Q: The target is archaeal rubrerythrin: MNIARYNLKDLLLAAVKSEVESREVYLQVAGKVNNAFLADRLRFIAEEELKHQDYLESVFRMQFQEDVPDLPETTPVPLPEVHVDRPFVQASSILTQAMEAEQAAADFYESLSDRFDDNEIRSTLIYISRMEITHYRLLEIERDHLQSTEDYEMEWEMMHAGP

The starting minibinder is: MKLTKREKTKKKAREIVSPLADEFVEEHPDLGENDLNPSELYYEFYEEIKKKLGKPLNSDIFWEVFKEEFKKLKERLQ

In silico complex, binder last:
Amino acid sequence: MNIARYNLKDLLLAAVKSEVESREVYLQVAGKVNNAFLADRLRFIAEEELKHQDYLESVFRMQFQEDVPDLPETTPVPLPEVHVDRPFVQASSILTQAMEAEQAAADFYESLSDRFDDNEIRSTLIYISRMEITHYRLLEIERDHLQSTEDYEMEWEMMHAGP
Amino acid sequence: MKLTKREKTKKKAREIVSPLADEFVEEHPDLGENDLNPSELYYEFYEEIKKKLGKPLNSDIFWEVFKEEFKKLKERLQ
């Protein structure tokens, strides 16, 4: 993503908004999956997204000496979205979208860190970028597990109704 | 009484993870409960089990083990 054309305040607000929305996505997916253990793991990731939101809000306050405003419904900064409201989407497909969003977020934070001269801000953004890569890896584990199970369940579903 | 395959798998996973949790606590004496990054621990424990078993552990079985070990780890921190 080329972020050179956006001002820093818009970039940080987009980052905060992205973290809020990511947390909401993980909580929504957790409510939709039939596997209670997977739901727990998704809520676990959602709690970490809240930590990212908290860090970004602290950076905003430090950088601009003002409270984070109400987040806008739209942002000029294009970050990937995960679409969980579509019917009949397999859980592994939703996790693949989430992985793409986490990778894009990691790339975004790495690029964003280059926009600052302040070492504390740069380090915080690099830390968050690393965390998004960790989330990518966790989702990859879960996606691979679900694909294996979904393949087995498709063979089984030739005999039964259900997921 | 004989352990099921699931119970044997969980026992083996705990034997692999418990020393890693001990090492983590020893290496981070100042770390508080709220400073934990559970996803990094989750990934590290998962990968070590995978290494020791020669194959990935079922994620649901691993989650049961991880929750137990993570709870113990949190209780040992400030």

A: All structures and binding effects here are computed predictions, not measurements.

Q: Would the binder bind better or worse after leucine 36 to tyrosine, proline 38 to leucine, glutamate 40 to glutamine and aspartate 60 to glutamine?

A: Far worse, apparently, with no reliable pose predicted. In the starting design, Glu40 and Asp60 form salt bridges with the target's Arg130 and Arg41, which neutral glutamine cannot do. Pro38 rests on the target's Phe44 and Glu48, while Leu36 only grazes the surface. Lost charge pairing may matter, but no mutation is isolated.

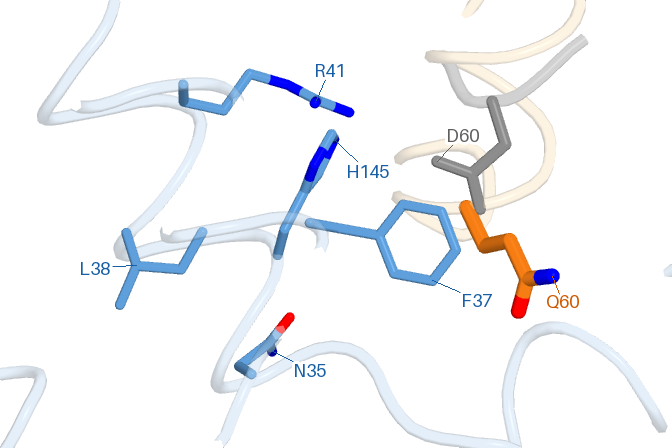
Aspartate 60 to glutamine near the target's Asn35, Phe37 and Arg41, with the old side chain gray, the new orange and target residues blue. Here and below, any dashes link polar atoms that lie close in one sampled model; the discussion ignores those that don't recur across predictions.

Q: Would asparagine 37 to serine loosen the binder's grip?

A: No, its predicted grip tightens. In this loop position, asparagine lies against the target's Met131. Serine keeps that contact and adds packing and a hydrogen bond with the target's Tyr127, perhaps because a smaller side chain fits closer. This variant becomes the incumbent.

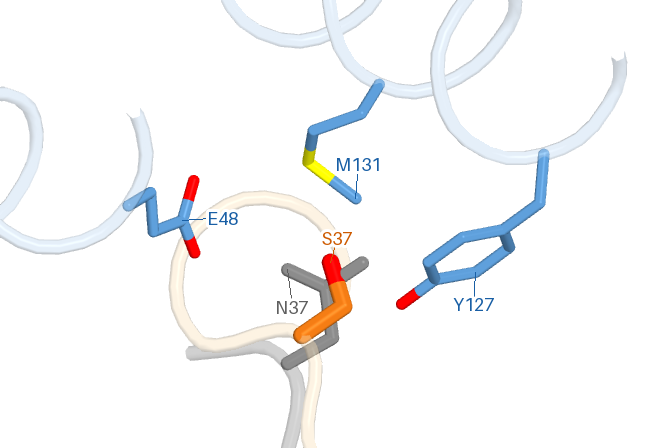
Asparagine 37 to serine beside the target's Tyr127 and Met131.

Q: Which binds more tightly, the incumbent or a variant with tyrosine 43 to serine and tryptophan 63 to serine?

A: The incumbent, by a wide predicted margin; the variant finds no convincing pose. Tyr43, on the binder's second helix, covers the target's Arg137, Leu138 and Ile141. Trp63, on the third, covers the target's Phe37, Asp40, Arg41 and Phe44. Serines probably leave both patches exposed.

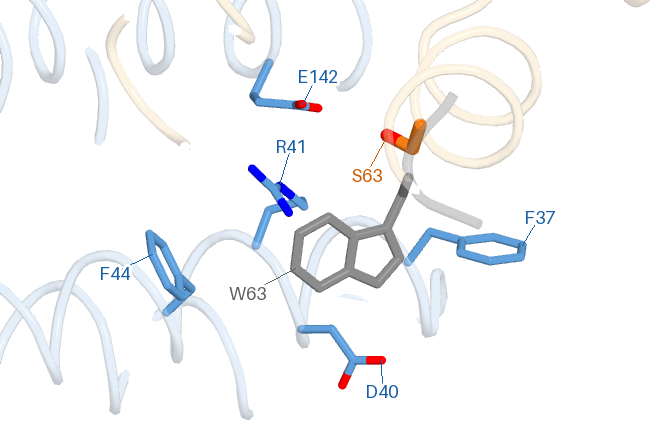
Tryptophan 63 to serine among the target's Phe37, Asp40, Arg41 and Phe44.

Q: Is binding better or worse after serine 37 to tryptophan, proline 38 to tyrosine, tyrosine 42 to aspartate and lysine 67 to serine?

A: Worse in the prediction, and the binder shifts. Trp37 leaves the target's Tyr127 for its Phe37, Arg41 and Phe44, while Tyr38 additionally reaches the target's Met131. Asp42 trades packing for a salt bridge with the target's Arg41. Ser67 gives up the bridge to the target's Asp40, and the binder's Ser39 loses its hydrogen bonds to the target's Glu48. The new contacts evidently do not compensate.

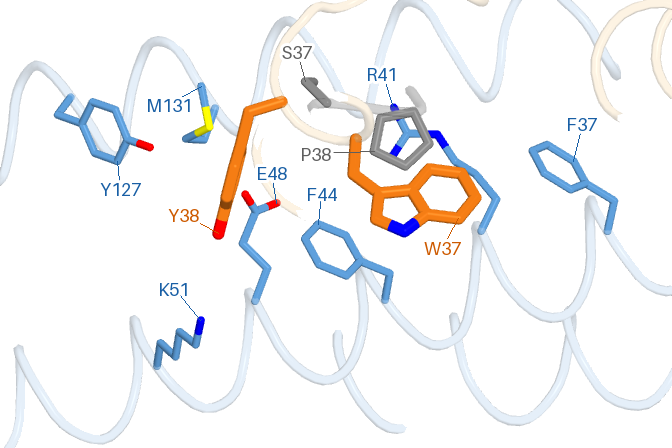
Serine 37 to tryptophan and proline 38 to tyrosine near the target's Phe44, Glu48 and Tyr127, with the old binder laid onto the new pose.

Q: Would tyrosine 42 to lysine cost the binder its grip?

A: Yes, the predicted grip loosens sharply, leaving no dependable pose. Tyr42, on the second helix, lies against the target's Arg41 and Leu138. Lysine removes the ring and brings a positive charge near that arginine; either could be responsible.

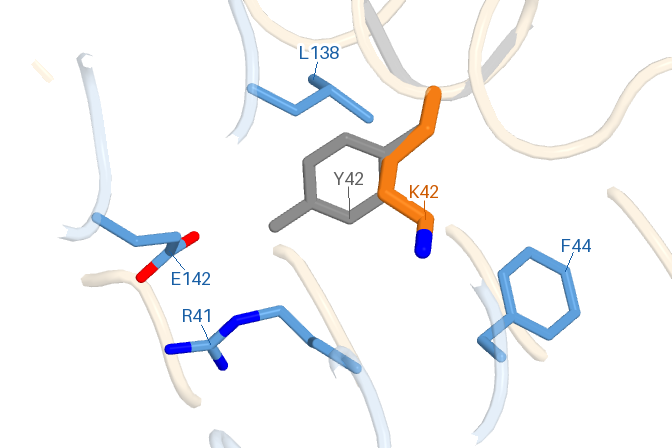
Tyrosine 42 to lysine, laid onto the earlier pose, near the target's Arg41, Phe44 and Leu138.

Q: How does the incumbent compare with a variant carrying leucine 36 to phenylalanine, serine 37 to threonine, aspartate 60 to leucine and phenylalanine 66 to leucine?

A: The incumbent is predicted to bind far more tightly, and the variant's placement is uncertain. Leucine cannot reproduce Asp60's hydrogen bond to the target's Asn35 or its bridge to Arg41. The variant also removes the Phe66 ring from the target's Phe44 and enlarges both loop residues, so the cause is unresolved.

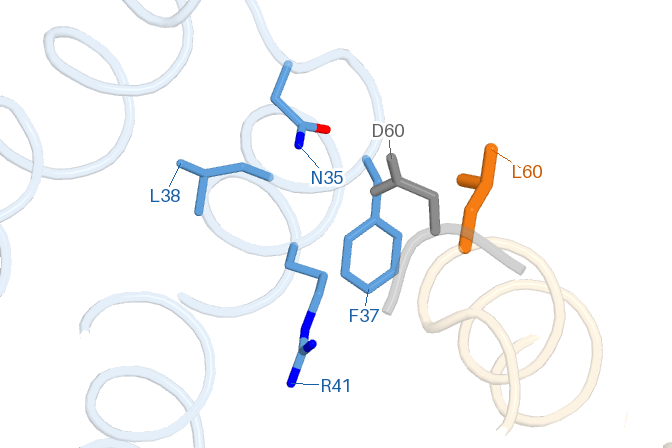
Aspartate 60 to leucine near the target's Asn35, Phe37 and Arg41.

Q: Better or worse after tryptophan 63 to methionine?

A: Far worse, by prediction, without a trustworthy pose. Methionine is hydrophobic too, but its flexible chain probably cannot replace a broad, flat ring against the target's Phe37 and Phe44.

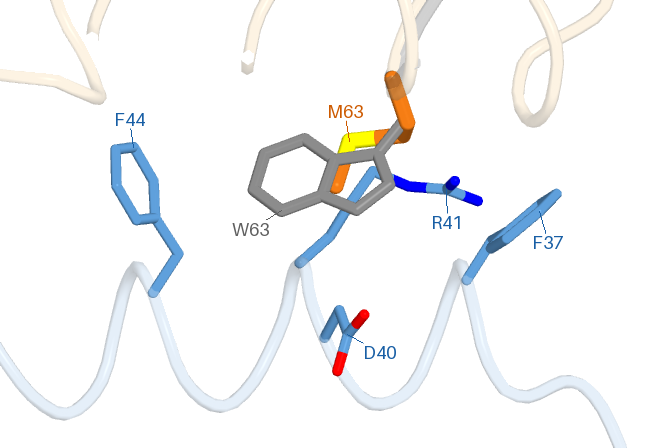
Tryptophan 63 to methionine, laid onto the earlier pose, beside the target's Phe37, Arg41 and Phe44.

Q: Would the grip weaken with glutamate 33 to lysine, aspartate 35 to leucine, serine 37 to asparagine and tyrosine 43 to glutamate?

A: Yes, greatly, and the prediction settles on no clear pose. The binder's Glu33 and Asp35 have little or no target contact, and Asn37 undoes the earlier gain. Glu43 would put a charge against the target's nonpolar Leu138 and Ile141, a plausible but unproven cause.

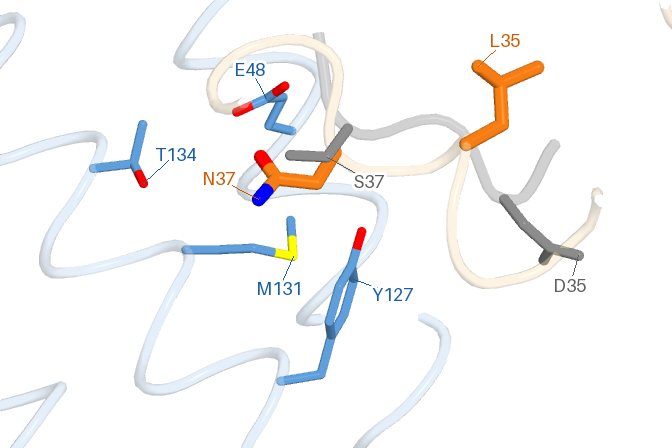
Serine 37 to asparagine and aspartate 35 to leucine near the target's Tyr127 and Met131.

Q: Which holds on more tightly, the incumbent or a variant with glutamate 47 to leucine and serine 59 to isoleucine?

A: The variant is predicted to, and it becomes the incumbent. On the third helix, Ser59 makes a backbone hydrogen bond to the target's Arg41; isoleucine instead packs against that arginine and the target's His145. The binder's Glu40 also gains contact with the target's Thr134. Position 47 makes no lasting contact either way, so Ile59 is the likelier contributor, though it is not tested alone.

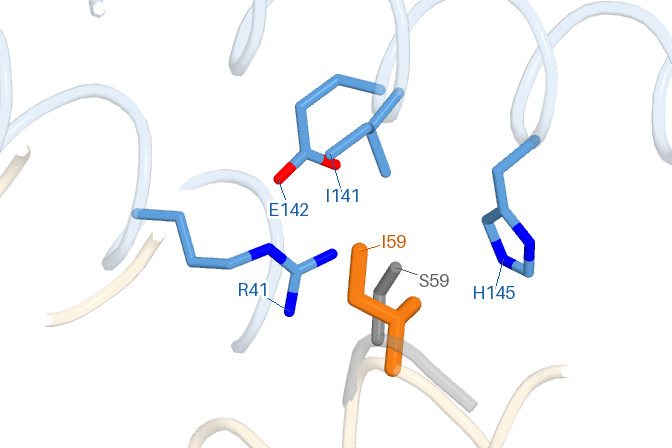
Serine 59 to isoleucine near the target's Arg41, Ile141 and His145.

Q: Is binding better or worse after proline 19 to lysine, glutamate 33 to valine, aspartate 35 to glycine and phenylalanine 45 to tryptophan?

A: Better, as modelled, and all four carry forward. None of these positions steadily touches the target before or after. Elsewhere, the binder's Glu40 gains packing against the target's Arg130, and Tyr42 against the target's Phe44. The effect may be indirect, since the mutated residues' contacts do not explain it.

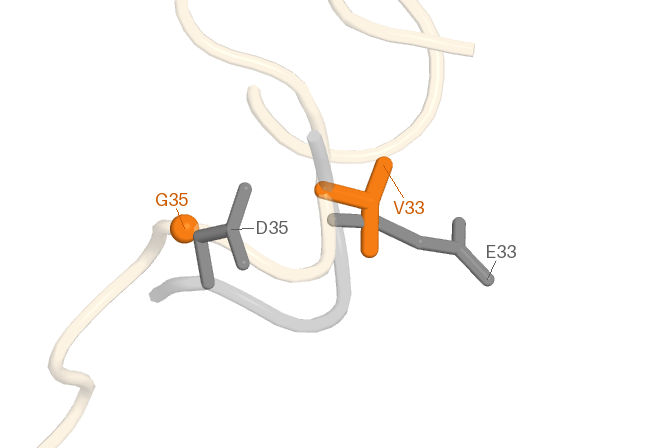
Aspartate 35 to glycine and glutamate 33 to valine, with no target residue close enough to draw.

Q: Would serine 37 to alanine loosen the grip?

A: No, the predicted grip stays about the same, so the incumbent remains. Alanine loses the hydrogen bond to the target's Tyr127 but lies against both Tyr127 and Met131. Small size may matter more here than the hydroxyl.

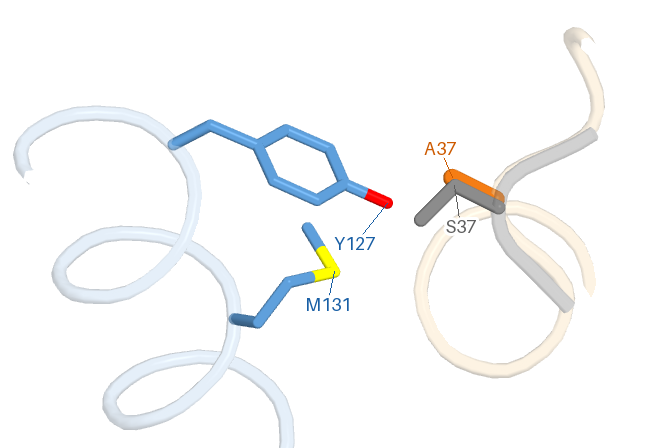
Serine 37 to alanine beside the target's Tyr127 and Met131.

Q: Compare the incumbent with a variant carrying lysine 12 to glutamate, valine 33 to glutamate, isoleucine 59 to serine and lysine 71 to alanine. Which binds more tightly?

A: The incumbent does, in the prediction. Ser59 regains its backbone hydrogen bond but gives up packing against the target's Arg41, Ile141 and His145, and the binder's Tyr42 loses the target's Phe44. The other mutated positions have no steady target contact. This again suggests Ile59 helps, without isolating it.

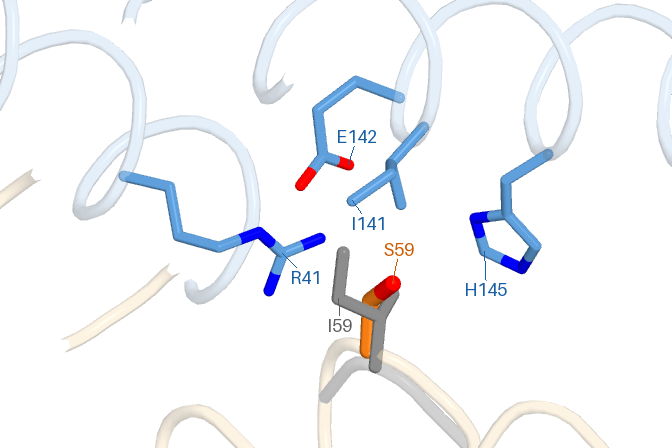
Isoleucine 59 to serine near the target's Arg41, Ile141 and His145.

Q: Would binding be better or worse after tyrosine 43 to leucine?

A: Neither; it is expected to be similar, and the incumbent keeps tyrosine. Leucine still packs against the target's Arg137 and Leu138, exchanging Ile141 for Thr134. Nonpolar bulk seems sufficient here, even without a ring.

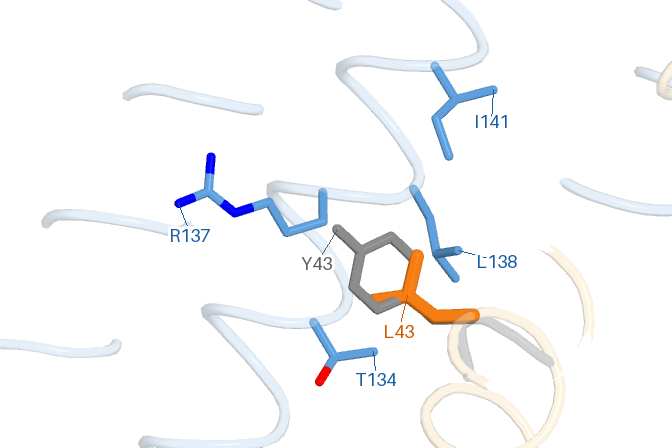
Tyrosine 43 to leucine among the target's Thr134, Arg137, Leu138 and Ile141.

Q: Would the binder lose grip with tryptophan 63 to valine?

A: Yes, the computed loss is large, and no credible pose emerges. Valine is probably too short to span the target's Phe37 and Phe44, and its side chain cannot make tryptophan's hydrogen bond to the target's Asp40. As with methionine, hydrophobicity alone seems insufficient.

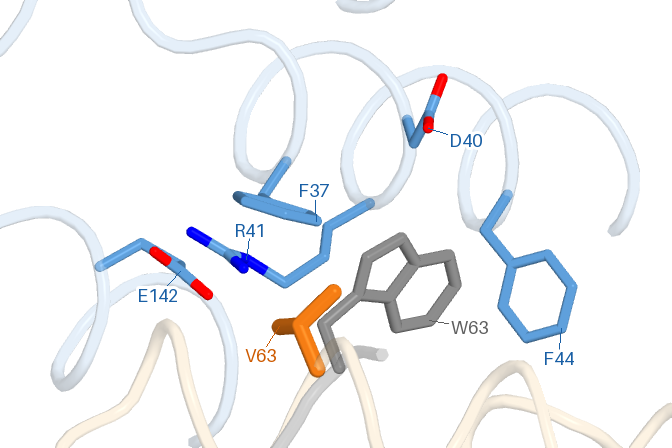
Tryptophan 63 to valine among the target's Phe37, Asp40, Arg41 and Phe44.

Q: Which binds more tightly, the incumbent or the proline 38 to threonine variant?

A: The prediction favors the incumbent. Threonine still touches the target's Phe44, but the binder's Tyr42 and Phe66 lose that residue, and Ser37 loses its hydrogen bond to the target's Tyr127. Proline's rigidity at the start of the second helix may keep these residues aligned.

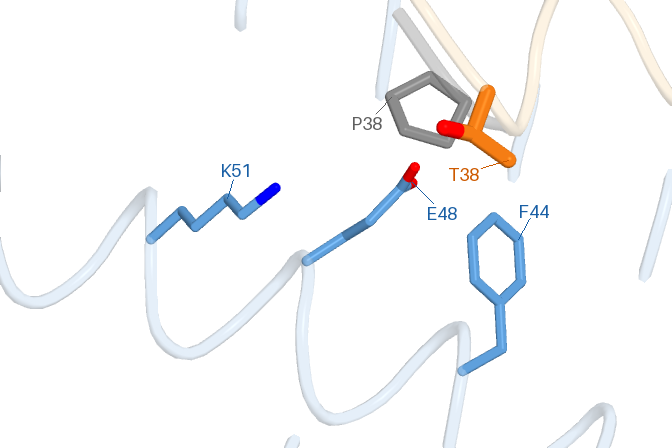
Proline 38 to threonine near the target's Phe44, Glu48 and Lys51.

Q: Better or worse after glutamate 23 to glutamine and serine 37 to alanine?

A: Neither, with similar binding predicted, so the incumbent stays. Position 23, on the first helix, has no steady target contact either way. Ala37 drops the hydrogen bond and only brushes the target's Tyr127 and Met131, again suggesting that bond is dispensable.

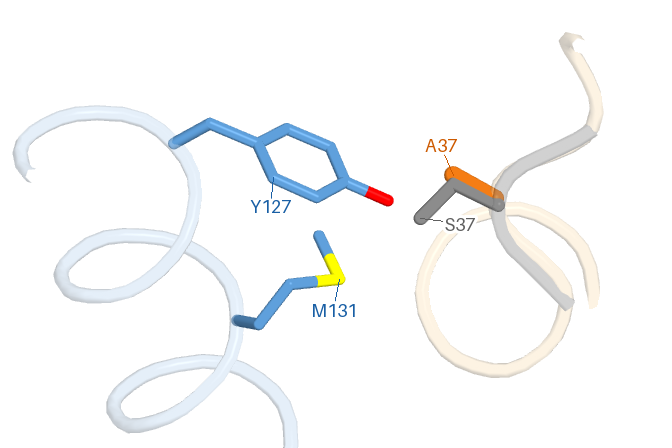
Serine 37 to alanine near the target's Tyr127 and Met131.

Q: Which design is best overall?

A: The incumbent, which carries Lys19, Val33, Gly35, Ser37, Trp45, Leu47 and Ile59. It has a confidently modelled interface and is predicted to bind far better than the starting design.

Its sequence is: MKLTKREKTKKKAREIVSKLADEFVEEHPDLGVNGLSPSELYYEWYLEIKKKLGKPLNIDIFWEVFKEEFKKLKERLQ

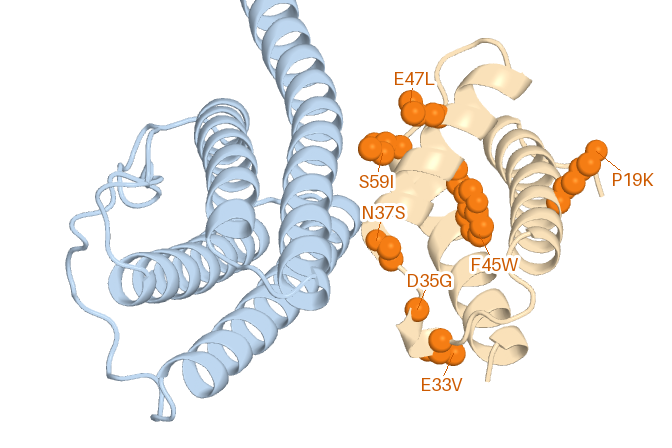
The final complex, with the target pale blue, the binder pale orange and side chains that differ from the start as orange spheres.

Q: What does this target want from a binder?

A: The predictions favor aromatic coverage of the target's Phe37, Phe44 and Leu138, supplied by the binder's Trp63 and Tyr42, with Phe66 alongside. They also favor tyrosine or leucine at binder position 43, rigid proline at 38, small serine or alanine at 37, and probably isoleucine at 59.

Around this core, the binder's Glu40, Asp60 and Lys67 pair with the target's Arg130, Arg41 and Asp40, and its Ser39 hydrogen-bonds to the target's Glu48. These look worth keeping, though none is tested alone.

The predictions argue against shrinking Trp63, putting lysine at 42 or replacing Pro38. Less certainly, they disfavor bulk at 37, small polar or acidic residues at 43, and removing the charge at 60.